# Side-chain replacements in a minibinder for a clostridial nucleotidyltransferase domain

The target is a nucleotidyltransferase domain-containing protein from Clostridia.

Target sequence: MAVTSLQEIRKTINSICQDDRINRIVLFGSYARGSEDDHSDIDLFIDSDRQITGFDYFELKACFEDALGCEIDLVSDVDLIPYSRIENEIRTTGVTVYER

Starting binder: GPYFEYDIKTGKTTKLDSLPFDREDSKGGGHFPLKDGSYHIIKKKKKYYLVEFTNKENSKEQFEKIIKVFKLIKKNPKDKEKYKKLLNQ

Folding the sequences together gives this model.
């Protein structure tokens, strides 16, 4: 049984996202596929036109982790490797949970 | 390689020949586009890892400067922008 759900993740992210640089946030991985369990990571991708870097990235990660109550994997568009396994997963299974 | 590991609990920086995790499965990280080069840092558990950088001559020193700024921001968050500027002076 998973610690949380796609619906709770969407609700939480929409309630706390206030950074105008963020165009959209995409949930991927097991929570996006509906195959999550109590050991599953929450995987989030942020599309910000490559504006969120450095300390801002770590600040945002901490903010989401505090709100969600667990560690997350946060992938920024700055760090996304073209044609990688993760890019393919985001594109094929990703579910938008926030959009400006 | 080489990589660097900073242990938050001990404050120790260690040079690594390989990462203790799969780099492709290592999701996310902070990209630091500084004047002297670019640096990619991943945080896992209680450690920071310098996993990619363009300036090989000063990579360890610059990694430690970035870590110092993390500590300064944590101590005085209201001065965050002041501390960030120290990296590009």
């Amino acid at each position: 049984m998973a610690v949380t759900s796609l619906q709770e993740i969407r609700k939480t992210i929409n309630s706390i996202c206030q950074d105008d640089r963020i165009n959209r946030i995409v949930l991927f991985g097991s929570y996006a596929r509906g195959s999550e369990d109590d050991h599953s990571d929450i995987d989030l991708f942020i599309d910000s036109d490559r504006q969120i870097t450095g300390f801002d990235y770590f600040e945002l990660k901490a903010c989401f982790e505090d709100a969600l109550g667990c560690e997350i994997d946060l992938v920024s568009d700055v760090d996304l490797i073209p044609y990688s396994r993760i890019e393919n997963e985001i594109r094929t299974t990703g579910v938008t949970v926030y959009e400006r | 390689g080489p990589y660097f590991e900073y242990d938050i609990k001990t404050g120790k920086t260690t040079k690594l020949d390989s990462l203790p995790f799969d780099r492709e499965d290592s999701k996310g990280g902070g990209h630091f586009p500084l004047k002297d080069g670019s640096y990619h840092i991943i945080k896992k558990k209680k450690k920071y890892y310098l996993v990619e950088f363009t300036n090989k001559e000063n990579s360890k020193e610059q990694f430690e400067k970035i870590i110092k700024v993390f500590k300064l921001i944590k101590k005085n968050p209201k001065d965050k922008e002041k501390y960030k500027k120290l990296l590009n002076q």

All structures and changes in binding described here are computer predictions, not laboratory measurements.

## Design 1: K43A

Binder K43, a strand residue lying against target F58, becomes alanine. The replacement is predicted to be deleterious, so the starting binder remains the parent (the best design so far).

Alanine still meets F58 and also touches target K61, but binder H31 and H40 lose their packing with target V78 and D79. The short side chain may let the sheet settle differently.

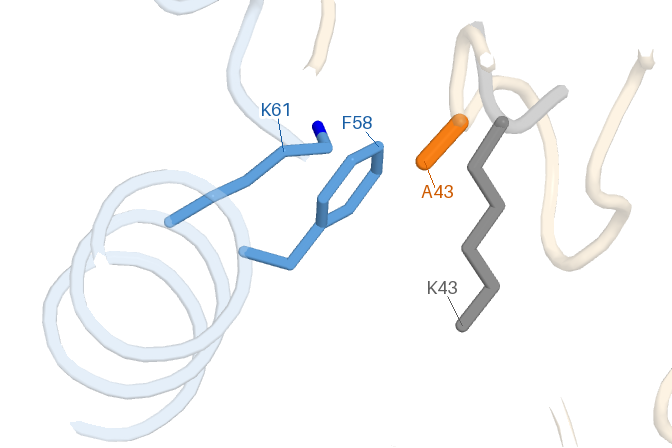
K43A beside target F58 and K61, with the old side chain gray, the new one orange and target residues blue. Each close-up shows one of several predicted models, with close polar atoms joined by dashes; a bond that most other predictions lack is treated as absent in the text.

## Design 2: V69I

V69, in the binder's helix, touches target F55. Changing it to isoleucine is predicted to be neutral, and the parent stays.

Isoleucine meets the same ring and finds no new partner, so the extra carbon seems to fit without adding much.

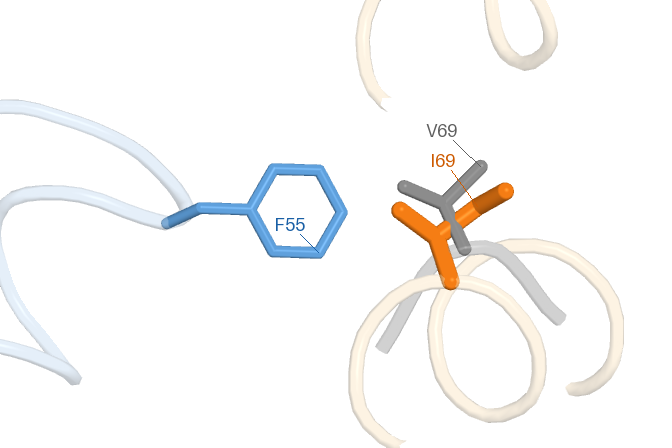
V69I next to target F55.

## Design 3: F70I

The neighboring helix residue, F70, rests against target F55 and F58. Isoleucine here is predicted to be beneficial, and this design becomes the parent.

I70 keeps both partners, and binder I73 now reaches target E59, although binder K84 loses its salt bridge to target D56. A smaller hydrophobic side chain may seat the helix more comfortably against the target's rings.

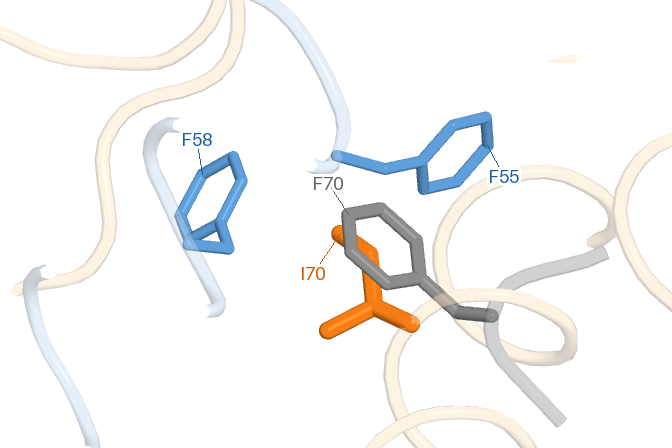
F70I with target F55 and F58.

## Design 4: D25G and H31F

Binder loop residue D25 forms a salt bridge with target R85, while strand residue H31 makes a backbone hydrogen bond with target G54. Together, D25G and H31F come out neutral in the prediction and are not kept.

G25 trades the salt bridge for a backbone hydrogen bond with target I81. F31 preserves the G54 bond and adds contact with target T53 and V78. Gains and losses may cancel.

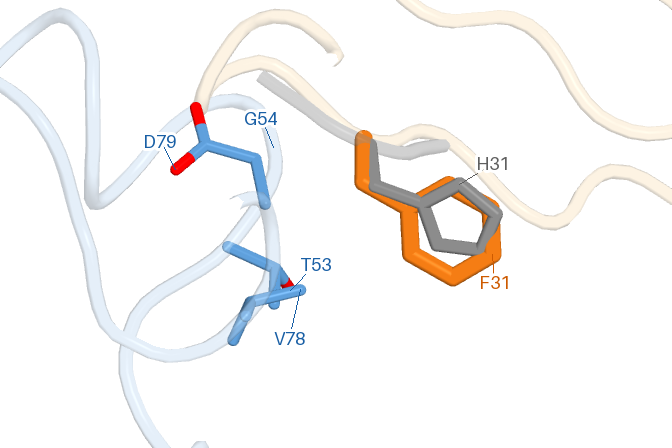
H31F among target T53, G54, V78 and D79.

## Design 5: P77I

P77 sits in the binder's helix with no consistent target contact. The predicted effect of isoleucine is deleterious, leaving the parent unchanged.

I77 does reach target A62, C63 and D66. However, binder K80 loses its contacts with target D56 and E59, binder I41 leaves target F58, and binder E81 comes near the similarly charged target D66. These costs may outweigh the new packing.

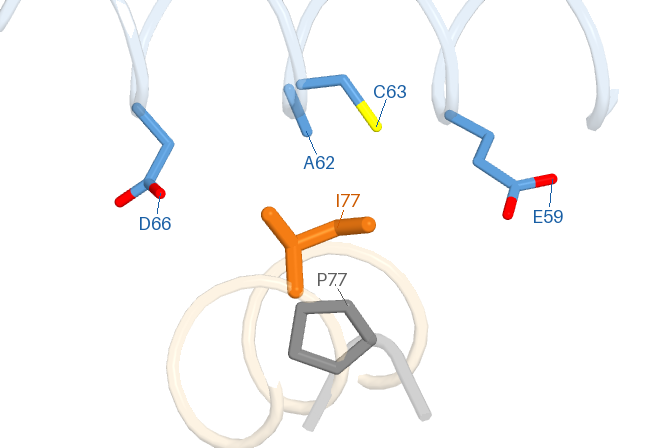
P77I near target E59, A62, C63 and D66, with the old binder overlaid on the new pose.

## Design 6: K84F

Farther along the helix, binder K84 leans on target F55. Phenylalanine in its place is predicted to be deleterious and is dropped.

F84 also touches F55, while the distant binder K27 loses contact with target F28. The contacts offer no clear explanation, though losing a positive charge near target D56 might matter.

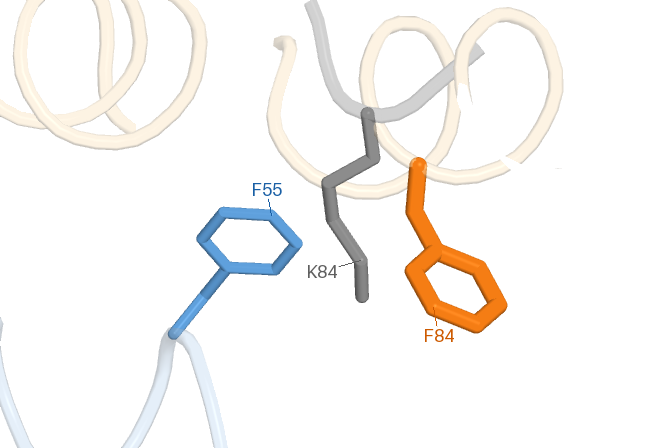
K84F beside target F55.

## Design 7: G29H and F32I

The backbone of binder loop residue G29 hydrogen-bonds to target Y57, and strand residue F32 covers target G54, F55 and F58. G29H with F32I is predicted to be neutral, so the parent stands.

H29 gives up the Y57 bond and rests against target D79. I32 retains the partners of F32, suggesting that a branched hydrophobic residue can stand in for the ring.

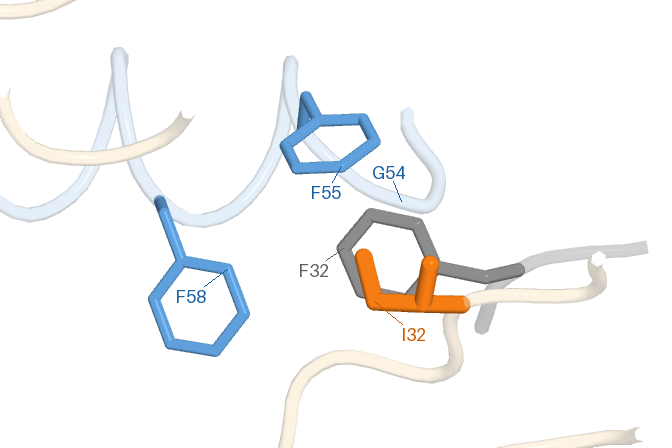
F32I against target G54, F55 and F58.

## Design 8: K43F

Binder K43, which touches target K61 in this parent, becomes phenylalanine. The prediction is neutral, and lysine stays.

F43 contacts both target F58 and K61. Since alanine fared worse, albeit in an earlier parent, side-chain size may matter more here than charge.

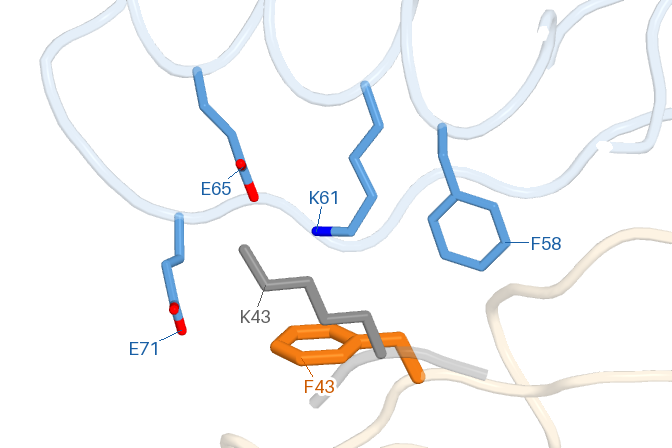
K43F with target F58, K61, E65 and E71.

## Design 9: K74Y and P77I

Neither K74 nor P77, about a turn apart on the binder's helix, has a lasting target contact. K74Y and P77I together are predicted to be beneficial, and both enter the parent.

Y74 lies against target A62 and hydrogen-bonds to target E65, while I77 again meets target A62, C63 and D66. Binder K43 also gains a salt bridge to target E71.

P77I alone was unfavorable in this same parent, so tyrosine makes the difference, plausibly by anchoring the helix with both its ring and its hydroxyl. K74Y is not tested alone, so whether it needs I77 is unknown.

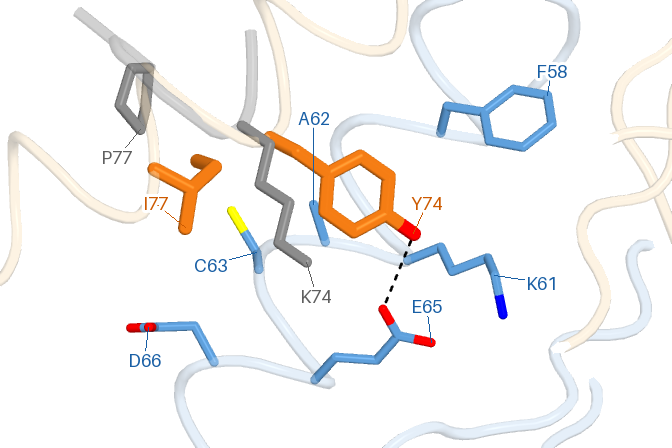
K74Y and P77I near target F58, K61, A62, C63, E65 and D66, with the old binder overlaid on the new pose.

## Design 10: K44E

Binder strand residue K44, which has no regular target partner, becomes glutamate. This charge reversal is predicted to be neutral and is not retained.

E44 also stays clear of the target, which probably explains the tolerance despite a few contact shifts elsewhere.

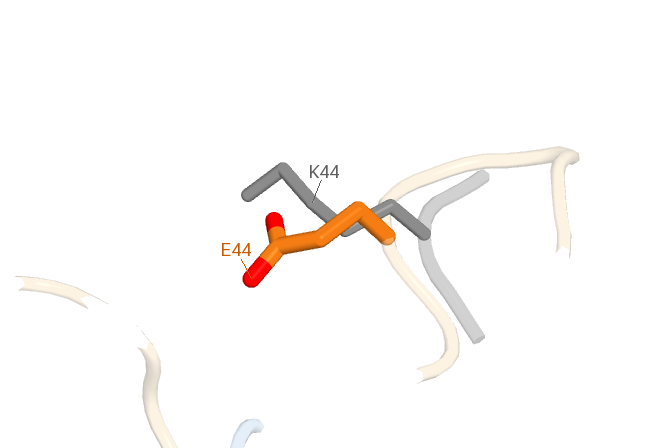
K44E, with no target residue close enough to draw.

## Design 11: V69I

Binder V69 still touches target F55, and isoleucine is now tried in the current parent. The predicted effect is again neutral, so valine remains.

I69 keeps the F55 contact. Either branched side chain appears adequate.

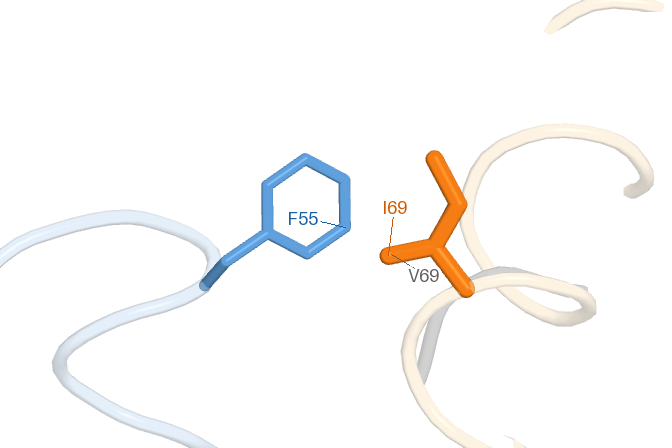
V69I alongside target F55.

## Design 12: G30A

Binder strand residue G30 only grazes target Y57, F58 and D79. Alanine is predicted to be beneficial and is carried forward in the new parent.

A30 nestles against target G54, Y57 and F58, and binder Y48 regains contact with F58. The methyl group probably fills a small hydrophobic gap, and alanine may also steady the strand by limiting backbone freedom.

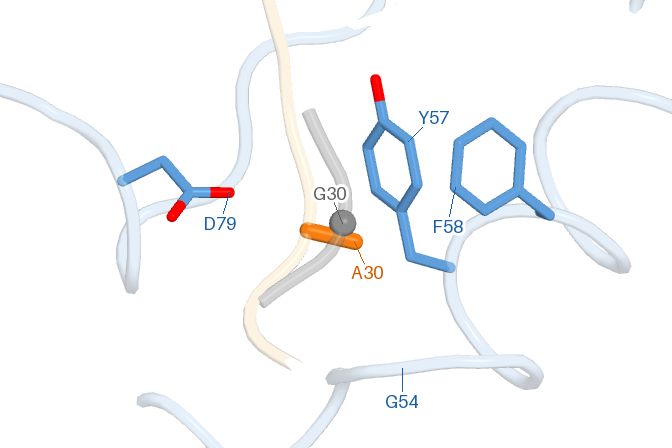
G30A among target G54, Y57, F58 and D79.

## Design 13: H31P

Binder H31, whose backbone bonds to target G54, becomes proline. The result is predicted to be strongly deleterious, and the parent is kept.

P31 retains the G54 bond and touches target Y57, S76, V78 and D79, but binder A30 pulls away from G54 and Y57. Proline's constrained backbone probably distorts the strand, spoiling its neighbor's fit. Phenylalanine, tolerated here in design 4, imposes no such constraint.

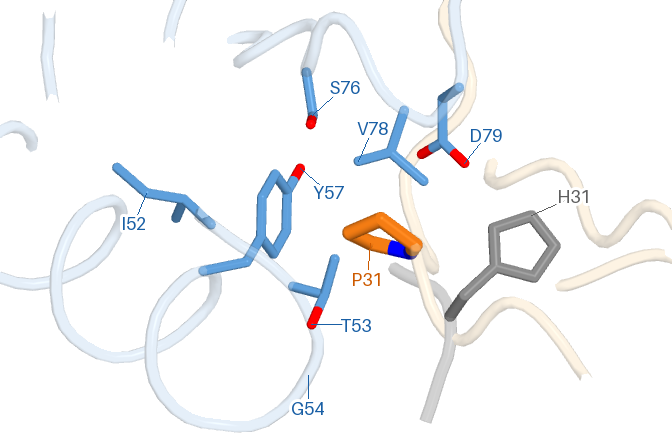
H31P with target I52, T53, G54, Y57, S76, V78 and D79.

## Design 14: D25Q

Binder D25 pairs with target R85 through a salt bridge. Swapping it for glutamine is predicted to be neutral, and the parent carries on.

Q25 merely brushes target R85 and I86. As design 4 also suggests, this loop salt bridge seems dispensable.

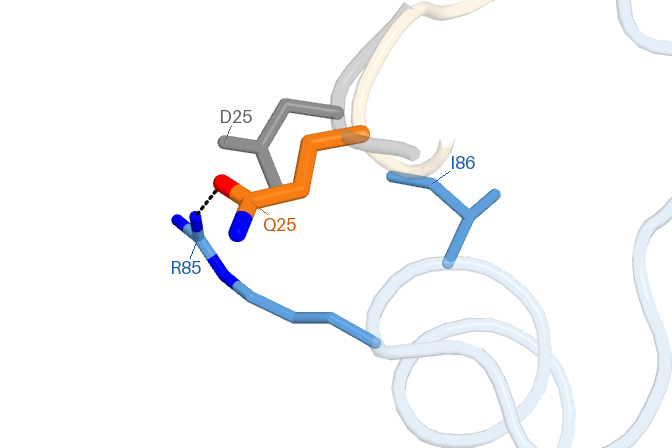
D25Q near target R85 and I86.

## Design 15: G29Y and A30K

Binder G29 bonds through its backbone to target Y57, and A30 sits against target G54, Y57 and F58. Combining G29Y with A30K is predicted to be strongly deleterious, so neither is kept.

Y29 loses the backbone bond and hardly reaches target D79 and I81. K30 hydrogen-bonds to Y57 and still touches F58, but leaves G54. A long, charged residue probably suits this small hydrophobic space poorly, though the tyrosine could also be responsible.

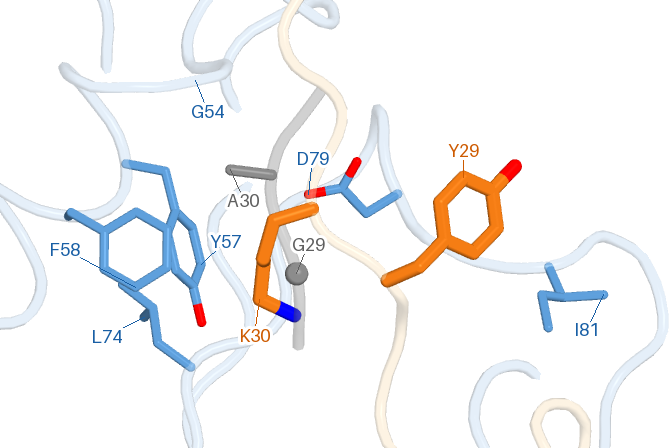
G29Y and A30K near target G54, Y57, F58, L74, D79 and I81.

## Design 16: E5Q

E5, in the binder's first strand, makes no consistent contact with the target. Glutamine gives a neutral prediction and is not adopted.

Q5 is likewise off the interface, where removing a charge would be expected to matter little.

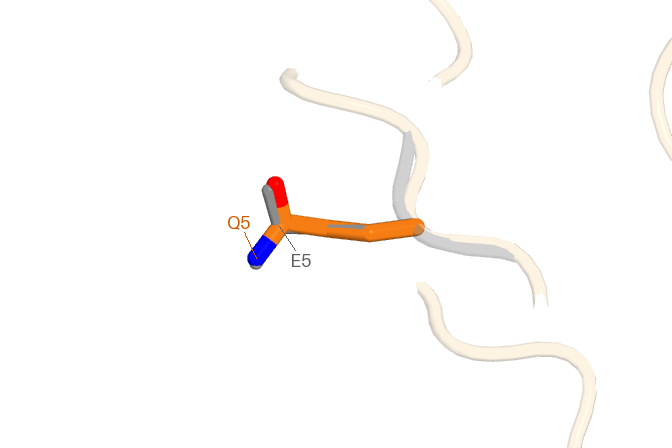
E5Q, with no target residue near enough to show.

## Design 17: K45H

Binder loop residue K45 only skims target E71. A histidine replacement is predicted to be neutral, and the parent is unchanged.

H45 makes equally light contact, so this position probably contributes little with either residue.

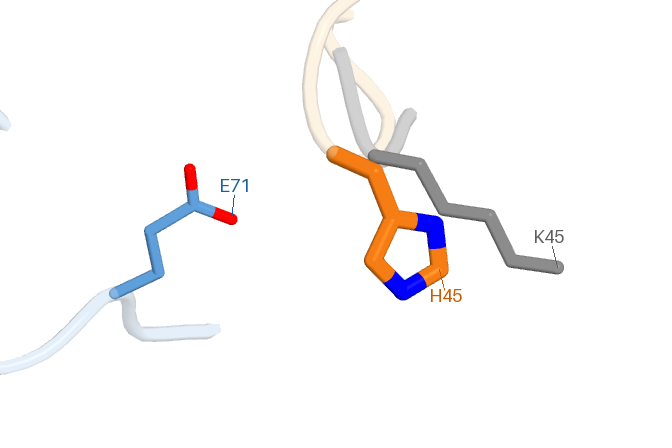
K45H near target E71.

## Design 18: K46D and I70F

Binder loop residue K46 forms a salt bridge with target E71, and helix residue I70 contacts target F55 and F58. K46D with I70F is predicted to be strongly deleterious, and both are discarded.

D46 loses the salt bridge and puts a negative charge where a positive one complemented the target. F70 keeps its partners, but binder Y74 loses its hydrogen bond to target E65. Design 3 suggests the returning ring bears some of the cost, but the effects cannot be separated here.

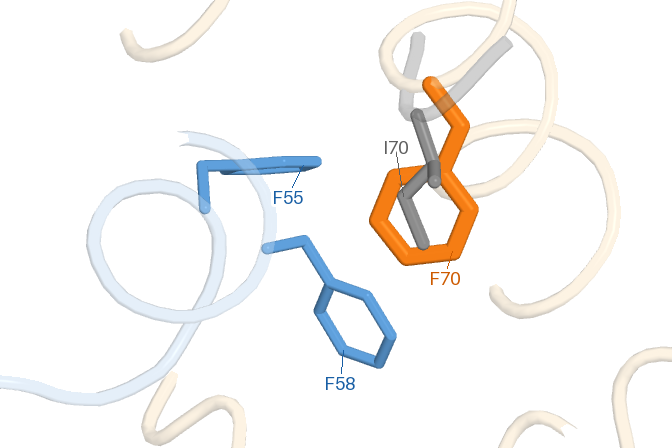
I70F against target F55 and F58.

## Design 19: R23F and F32Q

Binder loop residue R23 makes only glancing contact with target I81, while F32 covers target G54, F55 and F58. For R23F plus F32Q, the prediction is strongly deleterious, and the parent stays.

F23 finds no stable partner. Q32 just brushes target T53 and G54 and leaves both aromatic rings. Lost hydrophobic packing is the likelier cause, consistent with isoleucine being tolerated in design 7, although neither replacement is tested alone.

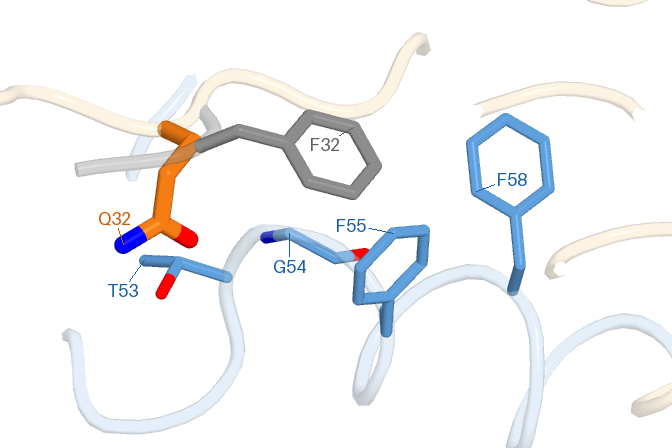
F32Q with target T53, G54, F55 and F58.

## What this target wants from a binder

The best design is that of design 12, carrying G30A, F70I, K74Y and P77I. It is predicted to bind far better than the starting binder, with a confidently modelled interface.

Final binder: GPYFEYDIKTGKTTKLDSLPFDREDSKGGAHFPLKDGSYHIIKKKKKYYLVEFTNKENSKEQFEKIIKVIKLIYKNIKDKEKYKKLLNQ

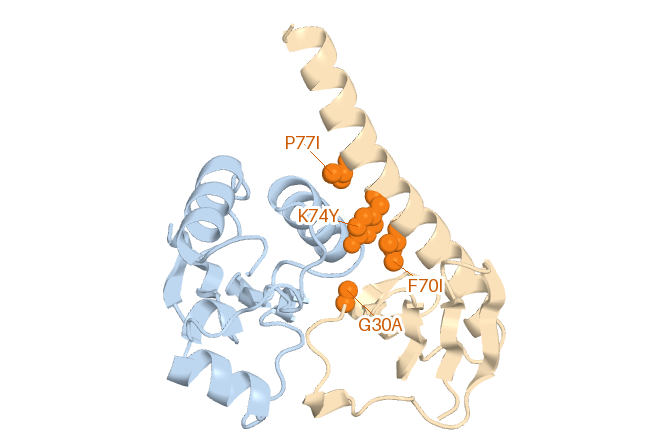
The final complex, with the target pale blue, the binder pale orange and side chains that differ from the start shown as orange spheres.

The predictions favor well-fitted hydrophobic cover for target F55, Y57 and F58. On the binder's strands, that means a small alanine at 30, phenylalanine or probably isoleucine at 32, and a sizable side chain at 43. Position 31 should keep its backbone bond to target G54 without distorting the strand. On the helix, valine or isoleucine serves at 69, and isoleucine is preferred to phenylalanine at 70. Binder I66, I73 and Y48 complete this patch, though none is varied.

Toward target A62, C63, E65 and D66, the predictions favor binder Y74 and I77 together. Binder K43 and K46 complement target E71, and binder K27 pairs with target D43, but the value of these salt bridges is not isolated. Binder positions 5, 25, 44 and 45 tolerate the replacements tried.

The predictions argue against proline at 31, alanine at 43, phenylalanine at 84, and I77 without Y74. With less certainty, because they come from paired replacements, they also disfavor tyrosine at 29, lysine at 30, a polar residue at 32 and an acid at 46.